The target is tubulin-specific chaperone A from Neoptera.

Target sequence: MSDPRLRQLTIKTGVVKRLSKEKVVYEKEVVTQQNRIDKLKASGSDDHVLRKQEEVLQESMMMIPDCQRRLAKAHEELSEMIKNEEELKETEQYQAAVAALEDAKVNLPQKITA

Starting minibinder: GKLSEEEIGKYVVQAFKDDDYVVEPPDFEDYINRKGIIRLRKALADIEYDPEDENFEEILEKAIKIAIEIVKKLQ

Here is the predicted structure of the unmutated complex.
């Protein structure tokens, strides 16, 4: 890349996109794993088998807030970069960063102000 | 089964070459492989890299080694 600022936009955008997608993937896997556990319970599966499946469920559930925390950091870093580089507004890299920031908003941690 | 080093390497290469790629687990019955995929995803998700970097191959090799060590600790 000829412009270091465009390089940094691309790098930071990639991190935001991956963390946002990983969080969504874990949410889907929690649902899938819960359904698997429910079926195993209904079929009378051994307690040892059920316990192992619940360990996988718990780890997947824990990854959601982990992704959100890491996403919040990456999202803030990219947001600050965008504010400082308004002269790059016409570039594909800047526009991709803006889109990624917007798309990732729904996956950010929910603020609690009360 | 265990995830082989070859399978781990394949996931890392794909994740680094395709920004839209999500490391999806294979269809697993084995909870150890499931844990391994979760840990691999965690290791990859916030890695910063530039494919145009002259050191990209070295960065990729380091990421693969880190991924292998993470999965190995589960076994």
């Amino acid at each position: 890349m000829s412009d270091p600022r465009l390089r940094q936009l691309t790098i930071k955008t990639g991190v935001v996109k991956r963390l946002s997608k990983e969080k969504v993937v874990y949410e889907k896997e929690v649902v899938t794993q819960q359904n698997r556990i429910d079926k195993l319970k209904a079929s009378g599966s051994d307690d040892h088998v059920l316990r192992k499946q619940e360990e996988v469920l718990q780890e997947s559930m824990m990854m959601i807030p982990d992704c959100q925390r890491r996403l919040a950091k990456a999202h803030e870093e990219l947001s600050e970069m965008i504010k400082n580089e308004e002269e790059l507004k016409e570039t594909e890299q800047y526009q991709a960063a803006v889109a990624a920031l917007e798309d990732a908003k729904v996956n950010l941690p929910q603020k609690i102000t009360a | 089964g265990k995830l082989s080093e070859e399978e781990i390497g394949k996931y890392v290469v794909q994740a680094f070459k395709d920004d839209d790629y999500v490391v999806e687990p294979p269809d697993f019955e084995d909870y150890i492989n499931r844990k391994g995929i979760i840990r691999l995803r965690k290791a990859l998700a916030d890695i910063e890299y530039d494919p145009e970097d002259e050191n990209f191959e070295e960065i990729l090799e380091k990421a693969i080694k880190i991924a292998i060590e993470i999965v190995k600790k589960l076994q």

All structures and outcomes here are computed, not measured.

Step 1 is K35N, and predicted affinity decreases. Lys35, on the binder's second helix, forms a salt bridge with target Glu55. With neutral Asn there, the binder cannot be placed reliably, so the lost charge is only a possible cause. The starting design remains the incumbent.

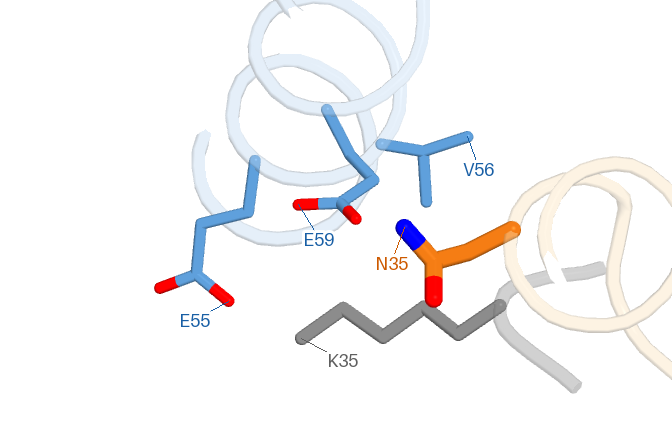
K35N beside target Glu55, Val56 and Glu59, with the old side chain gray, the new one orange and target residues blue. Only one of the repeated predictions is pictured each time, with dashes for its possible hydrogen bonds; the discussion ignores those that don't recur across predictions.

Step 2, Y31N/R34H/I38V, scores far above the incumbent. Loop residue Tyr31 rests against target Lys52 and Val56, whereas Asn31 has no stable partner. On helix 2, His34 keeps Arg34's contact with target Val56 and adds hydrogen bonds to target Glu29, Glu59 and Ser60. Val38 still covers target Tyr26 and Met63, but lacks Ile38's Glu59 contact and backbone hydrogen bond to Tyr26.

Histidine can both donate and accept hydrogen bonds, which may suit this polar, acidic patch, but no swap can be credited alone. The gain comes despite the loss of salt bridges from binder Lys35 and Arg39. All three swaps are carried forward.

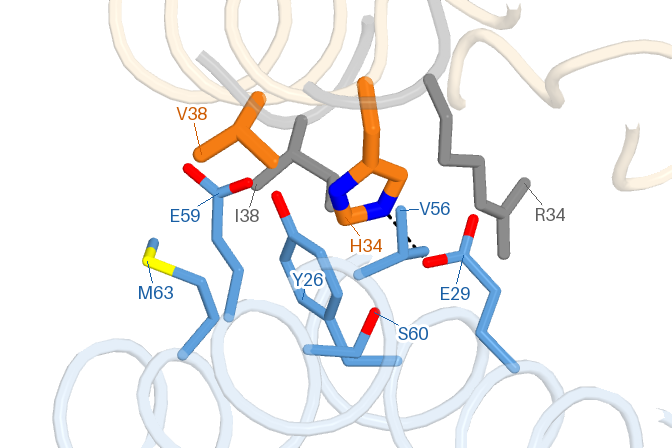
R34H and I38V among target Tyr26, Glu29, Val56, Glu59, Ser60 and Met63.

Step 3, V22L, is predicted to bind far worse. In the binder's loop, Val22 lies against target Lys21, Glu22 and Val25. Leu22 holds none of them, and binder Asp19 loses its salt bridge to target Arg18. The longer side chain may fit poorly and disturb the surrounding loop. Val22 stays.

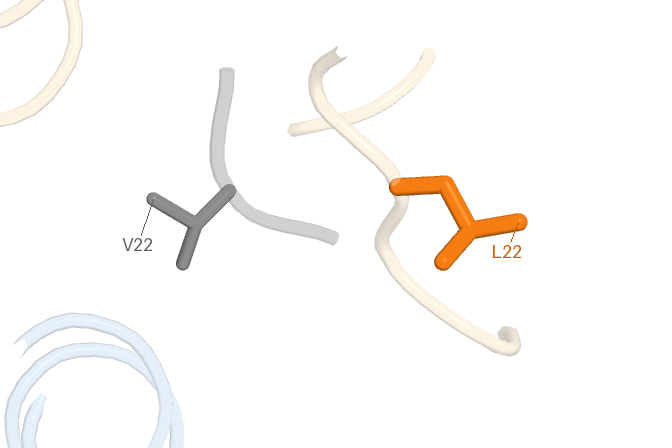
V22L, with the old binder superimposed on the new pose.

In step 4, D18K comes out behind in the prediction. Loop residue Asp18 has no lasting contact, while Lys18 makes a backbone hydrogen bond to target Lys21. However, binder Asp19 loses its bridge to target Arg18, and Val22 leaves target Lys21 and Glu22. These losses seem to outweigh new polar contacts elsewhere, and the swap is dropped.

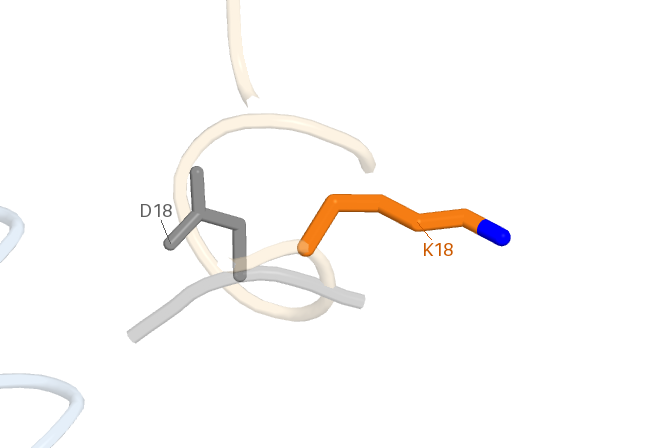
D18K, with the previous binder overlaid on the new pose.

Step 5, D19L, is predicted to be deleterious. Loop residue Asp19 touches target Gly14 and Lys17 and pairs with Arg18; Leu19 retains only Gly14. A hydrocarbon side chain cannot complement arginine's charge, which probably accounts for the decline. The incumbent stands.

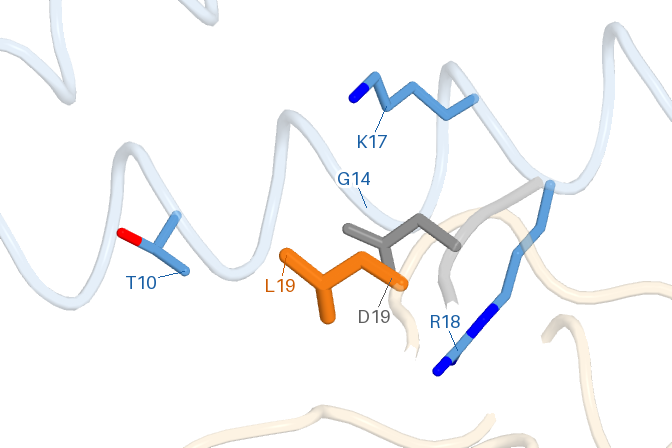
D19L near target Thr10, Gly14, Lys17 and Arg18.

With E29P in step 6, predicted affinity decreases. Binder Glu29 only grazes target Arg36 and Gln53, and Pro29 makes no persistent contact. Earlier in the loop, Asp19 loses its interactions with target Lys17 and Arg18, and Val22 leaves target Lys21. Proline's restricted backbone may reshape the loop, and the swap is set aside.

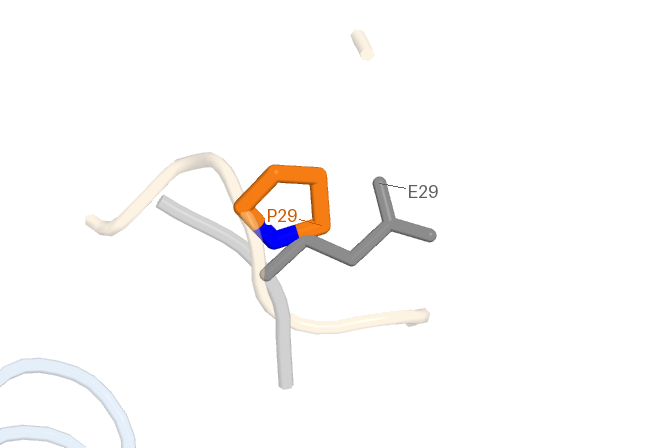
E29P, with the old binder aligned to the new pose.

Step 7, D30L, scores far below the incumbent. Asp30 ties the binder's loop to the target through a salt bridge with Arg36, a hydrogen bond with Gln53 and contact with Val49. Leu30 keeps none of these, and the bridge from binder Asp19 to target Arg18 also goes. The carboxylate looks like an anchor, and it is retained.

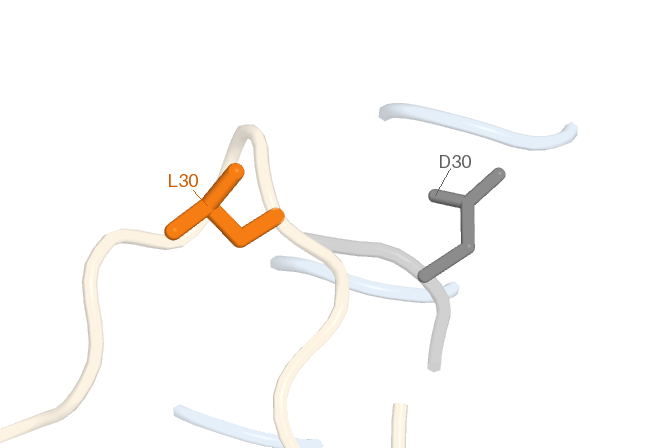
D30L, shown with the old binder laid over the new pose.

Step 8 tries A45W, and predicted affinity decreases sharply. Ala45, on helix 2, makes a backbone hydrogen bond to target Arg18. Trp45 trades this for contact with target Leu19, Glu22, Met63, Asp66, Cys67 and Arg70, while binder Asp19 loses its Arg18 bridge. The bulky ring plausibly pushes the binder out of position despite touching more of the target. The swap is discarded.

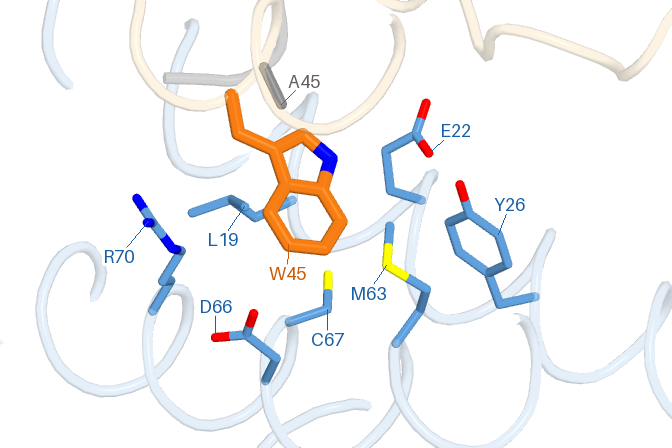
A45W among target Leu19, Glu22, Tyr26, Met63, Asp66, Cys67 and Arg70.

D19G, in step 9, is predicted to bind worse. Gly19 merely brushes target Arg18, and binder Val22 slips off target Glu22 and Val25. A new salt bridge from binder Asp20 to target Lys21 does not appear to compensate. Since both Leu and Gly fall behind, the missing charge is a likelier cause than size. Asp19 stays.

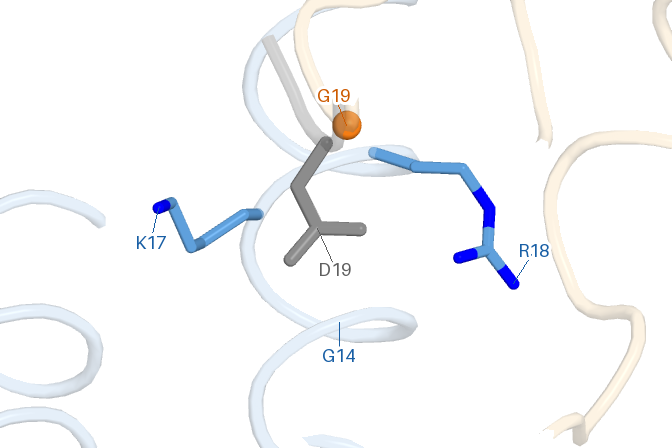
D19G beside target Gly14, Lys17 and Arg18.

Step 10, D30W, comes out far behind in the prediction. Trp30 gives up Asp30's hold on target Arg36, Val49 and Gln53, and nearby binder Phe28 loses contacts too. As with Leu, a hydrophobic side chain seems unable to replace the small acid. The incumbent is unchanged.

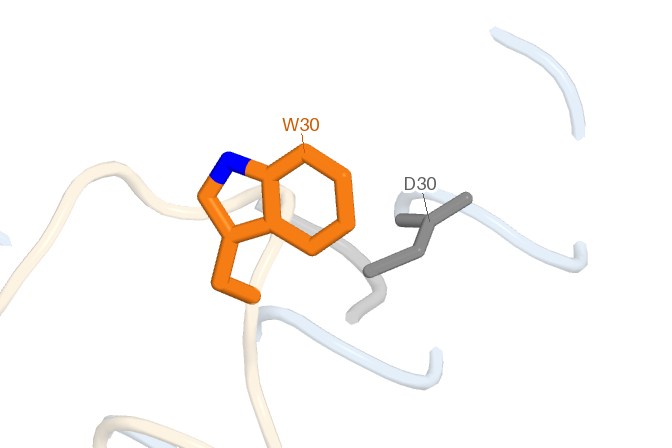
D30W, with the earlier binder superimposed on the new pose.

Step 11 tries A45S, and predicted affinity increases. Where Ala45 offers a backbone hydrogen bond to target Arg18, Ser45 hydrogen-bonds to target Glu22 and Arg70. Binder Lys35 and Lys42 also gain salt bridges to target Glu55 and Asp66, respectively. A hydroxyl probably satisfies the charged neighbours without the crowding of Trp. This design becomes the incumbent.

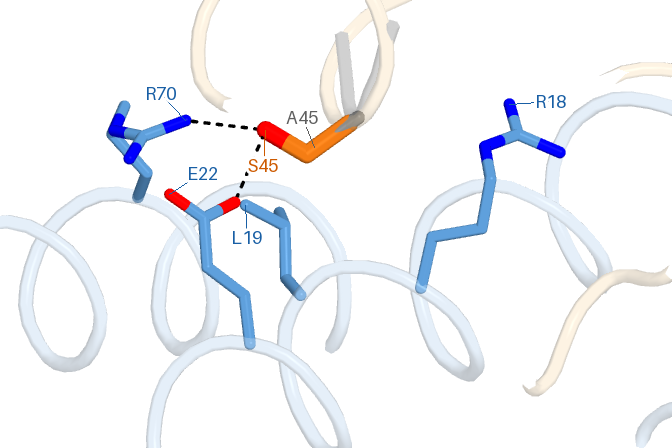
A45S with target Arg18, Leu19, Glu22 and Arg70.

Step 12, R41K, is predicted to be strongly deleterious. Arg41, on helix 2, lies against target Tyr26 and forms a salt bridge with target Glu29. The Lys variant yields no dependable pose, so its contacts cannot be compared. Charge is conserved, suggesting that arginine's reach or flat guanidinium group matters. Arg41 is kept.

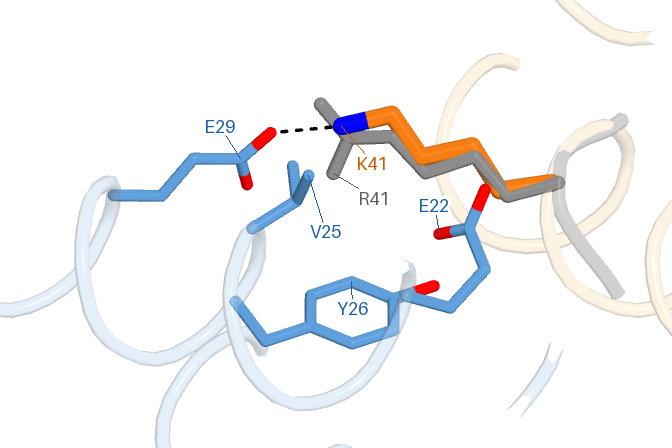
R41K near target Glu22, Val25, Tyr26 and Glu29.

In step 13, E24P scores above the incumbent. Loop residue Glu24 touches target Val25 and pairs with Lys28, whereas Pro24 has no steady partner. The gains lie nearby: binder Asp19, Pro25 and Phe28 settle against target Arg18, Glu29 and Arg36, respectively. Consecutive prolines may stiffen the loop in a useful shape. The swap is carried forward.

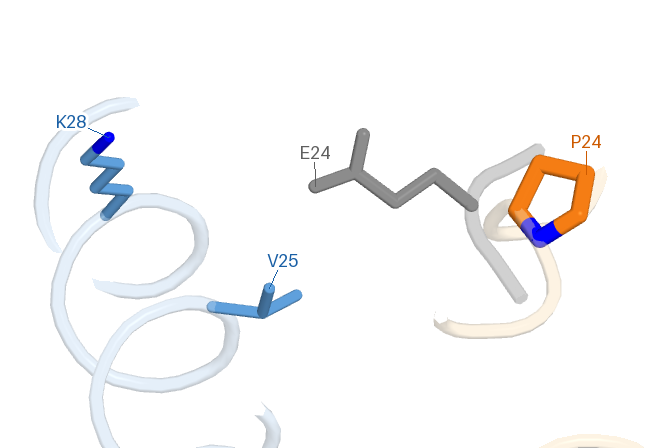
E24P beside target Val25 and Lys28.

Step 14 applies V22L to the new incumbent, and it scores far below. This time Leu22 keeps Val22's contacts with target Lys21 and Val25 and adds Glu22, so its own contacts do not explain the result. Binder Pro25 and Phe28 lose their newly gained packing, again hinting at a displaced loop. Val22 stays.

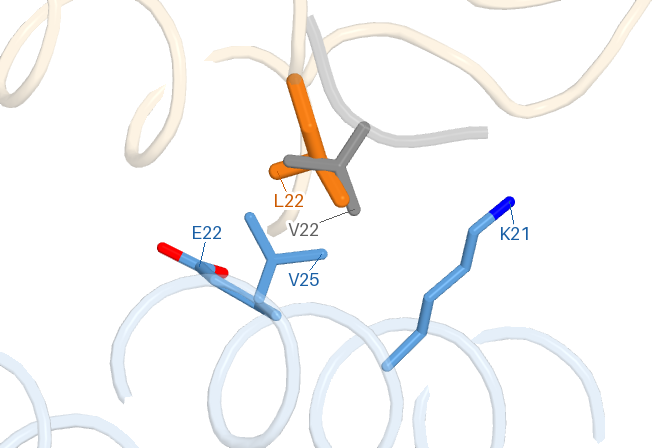
V22L against target Lys21, Glu22 and Val25.

Step 15, F28D, is predicted to bind better. Loop residue Phe28 leans on target Arg36, Leu40 and Gln53; Asp28 makes just a backbone hydrogen bond to Gln53. Binder Glu29 now engages target Val49 and Gln53, and Asn31 switches its hydrogen bond from target Gln53 to Glu55. Removing the ring may let these neighbours seat better. Asp28 joins the incumbent.

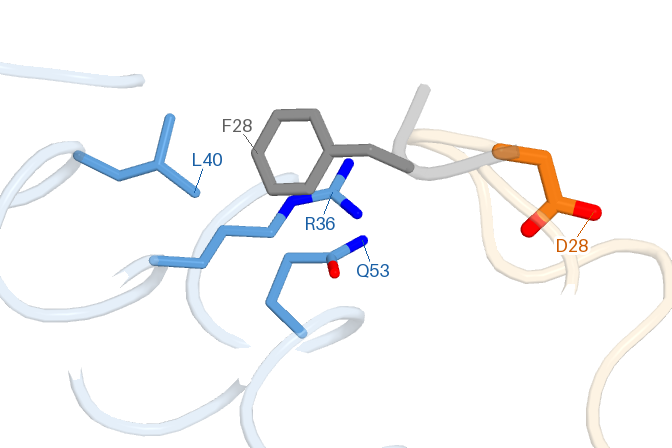
F28D near target Arg36, Leu40 and Gln53.

Step 16 tries V22L on this background, and predicted affinity decreases steeply. Val22 sits on target Lys21 and Val25, while Leu22 only skims Glu22. Binder Asp19, Pro25 and Asp28 all lose contacts, consistent with a disturbance spreading along the loop. The swap is dropped.

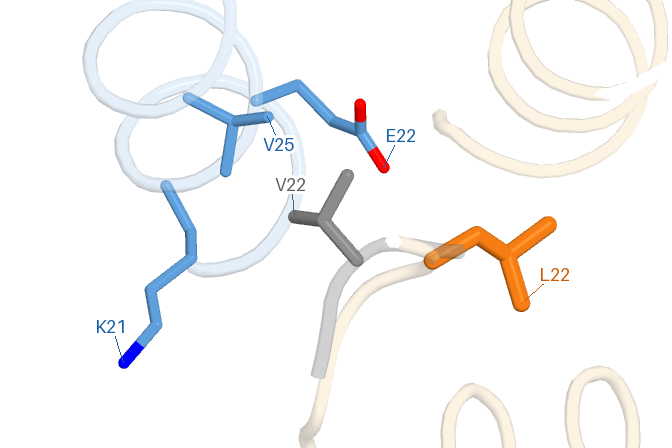
V22L with target Lys21, Glu22 and Val25.

The best design comes from step 15, carries E24P/F28D/Y31N/R34H/I38V/A45S, and scores far above the start, with a confidently predicted interface.

Final sequence: GKLSEEEIGKYVVQAFKDDDYVVPPPDDEDNINHKGIVRLRKALSDIEYDPEDENFEEILEKAIKIAIEIVKKLQ

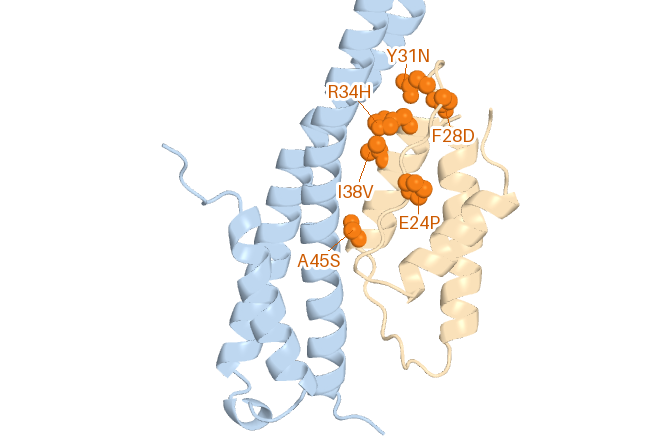
The final complex, with the target pale blue, the binder pale orange and side chains that differ from the start as orange spheres.

The predictions favor a binder loop that meets the target's arginines with acids: Asp19 for target Arg18, and Asp27 for target Arg36 in the final pose. Binder Asp30 pairs with Arg36 earlier and is preferred to Leu or Trp, although it is not among the final contacts. Compact Val22 suits target Lys21 and Val25, while Pro24 and Asp28 seem to help through loop shape. Further along, binder Glu48 pairs with target Lys12, and Asp50 and Asp53 with target Arg7, though these positions are untested.

On helix 2, the predictions favor Arg41 against target Tyr26 and Glu29, and small, polar Ser45 between target Glu22 and Arg70. His34, facing target Glu59 and Ser60, and Val38, on target Tyr26 and Met63, are supported only as a set with Asn31. In the binder, the predictions disfavor removing the acids at 19 and 30, Leu at 22, bulk at 45, Lys at 18 or 41, Pro at 29 and, in the starting design, Asn at 35. Added contacts tend not to raise predicted affinity when they cost the loop its hold on the target.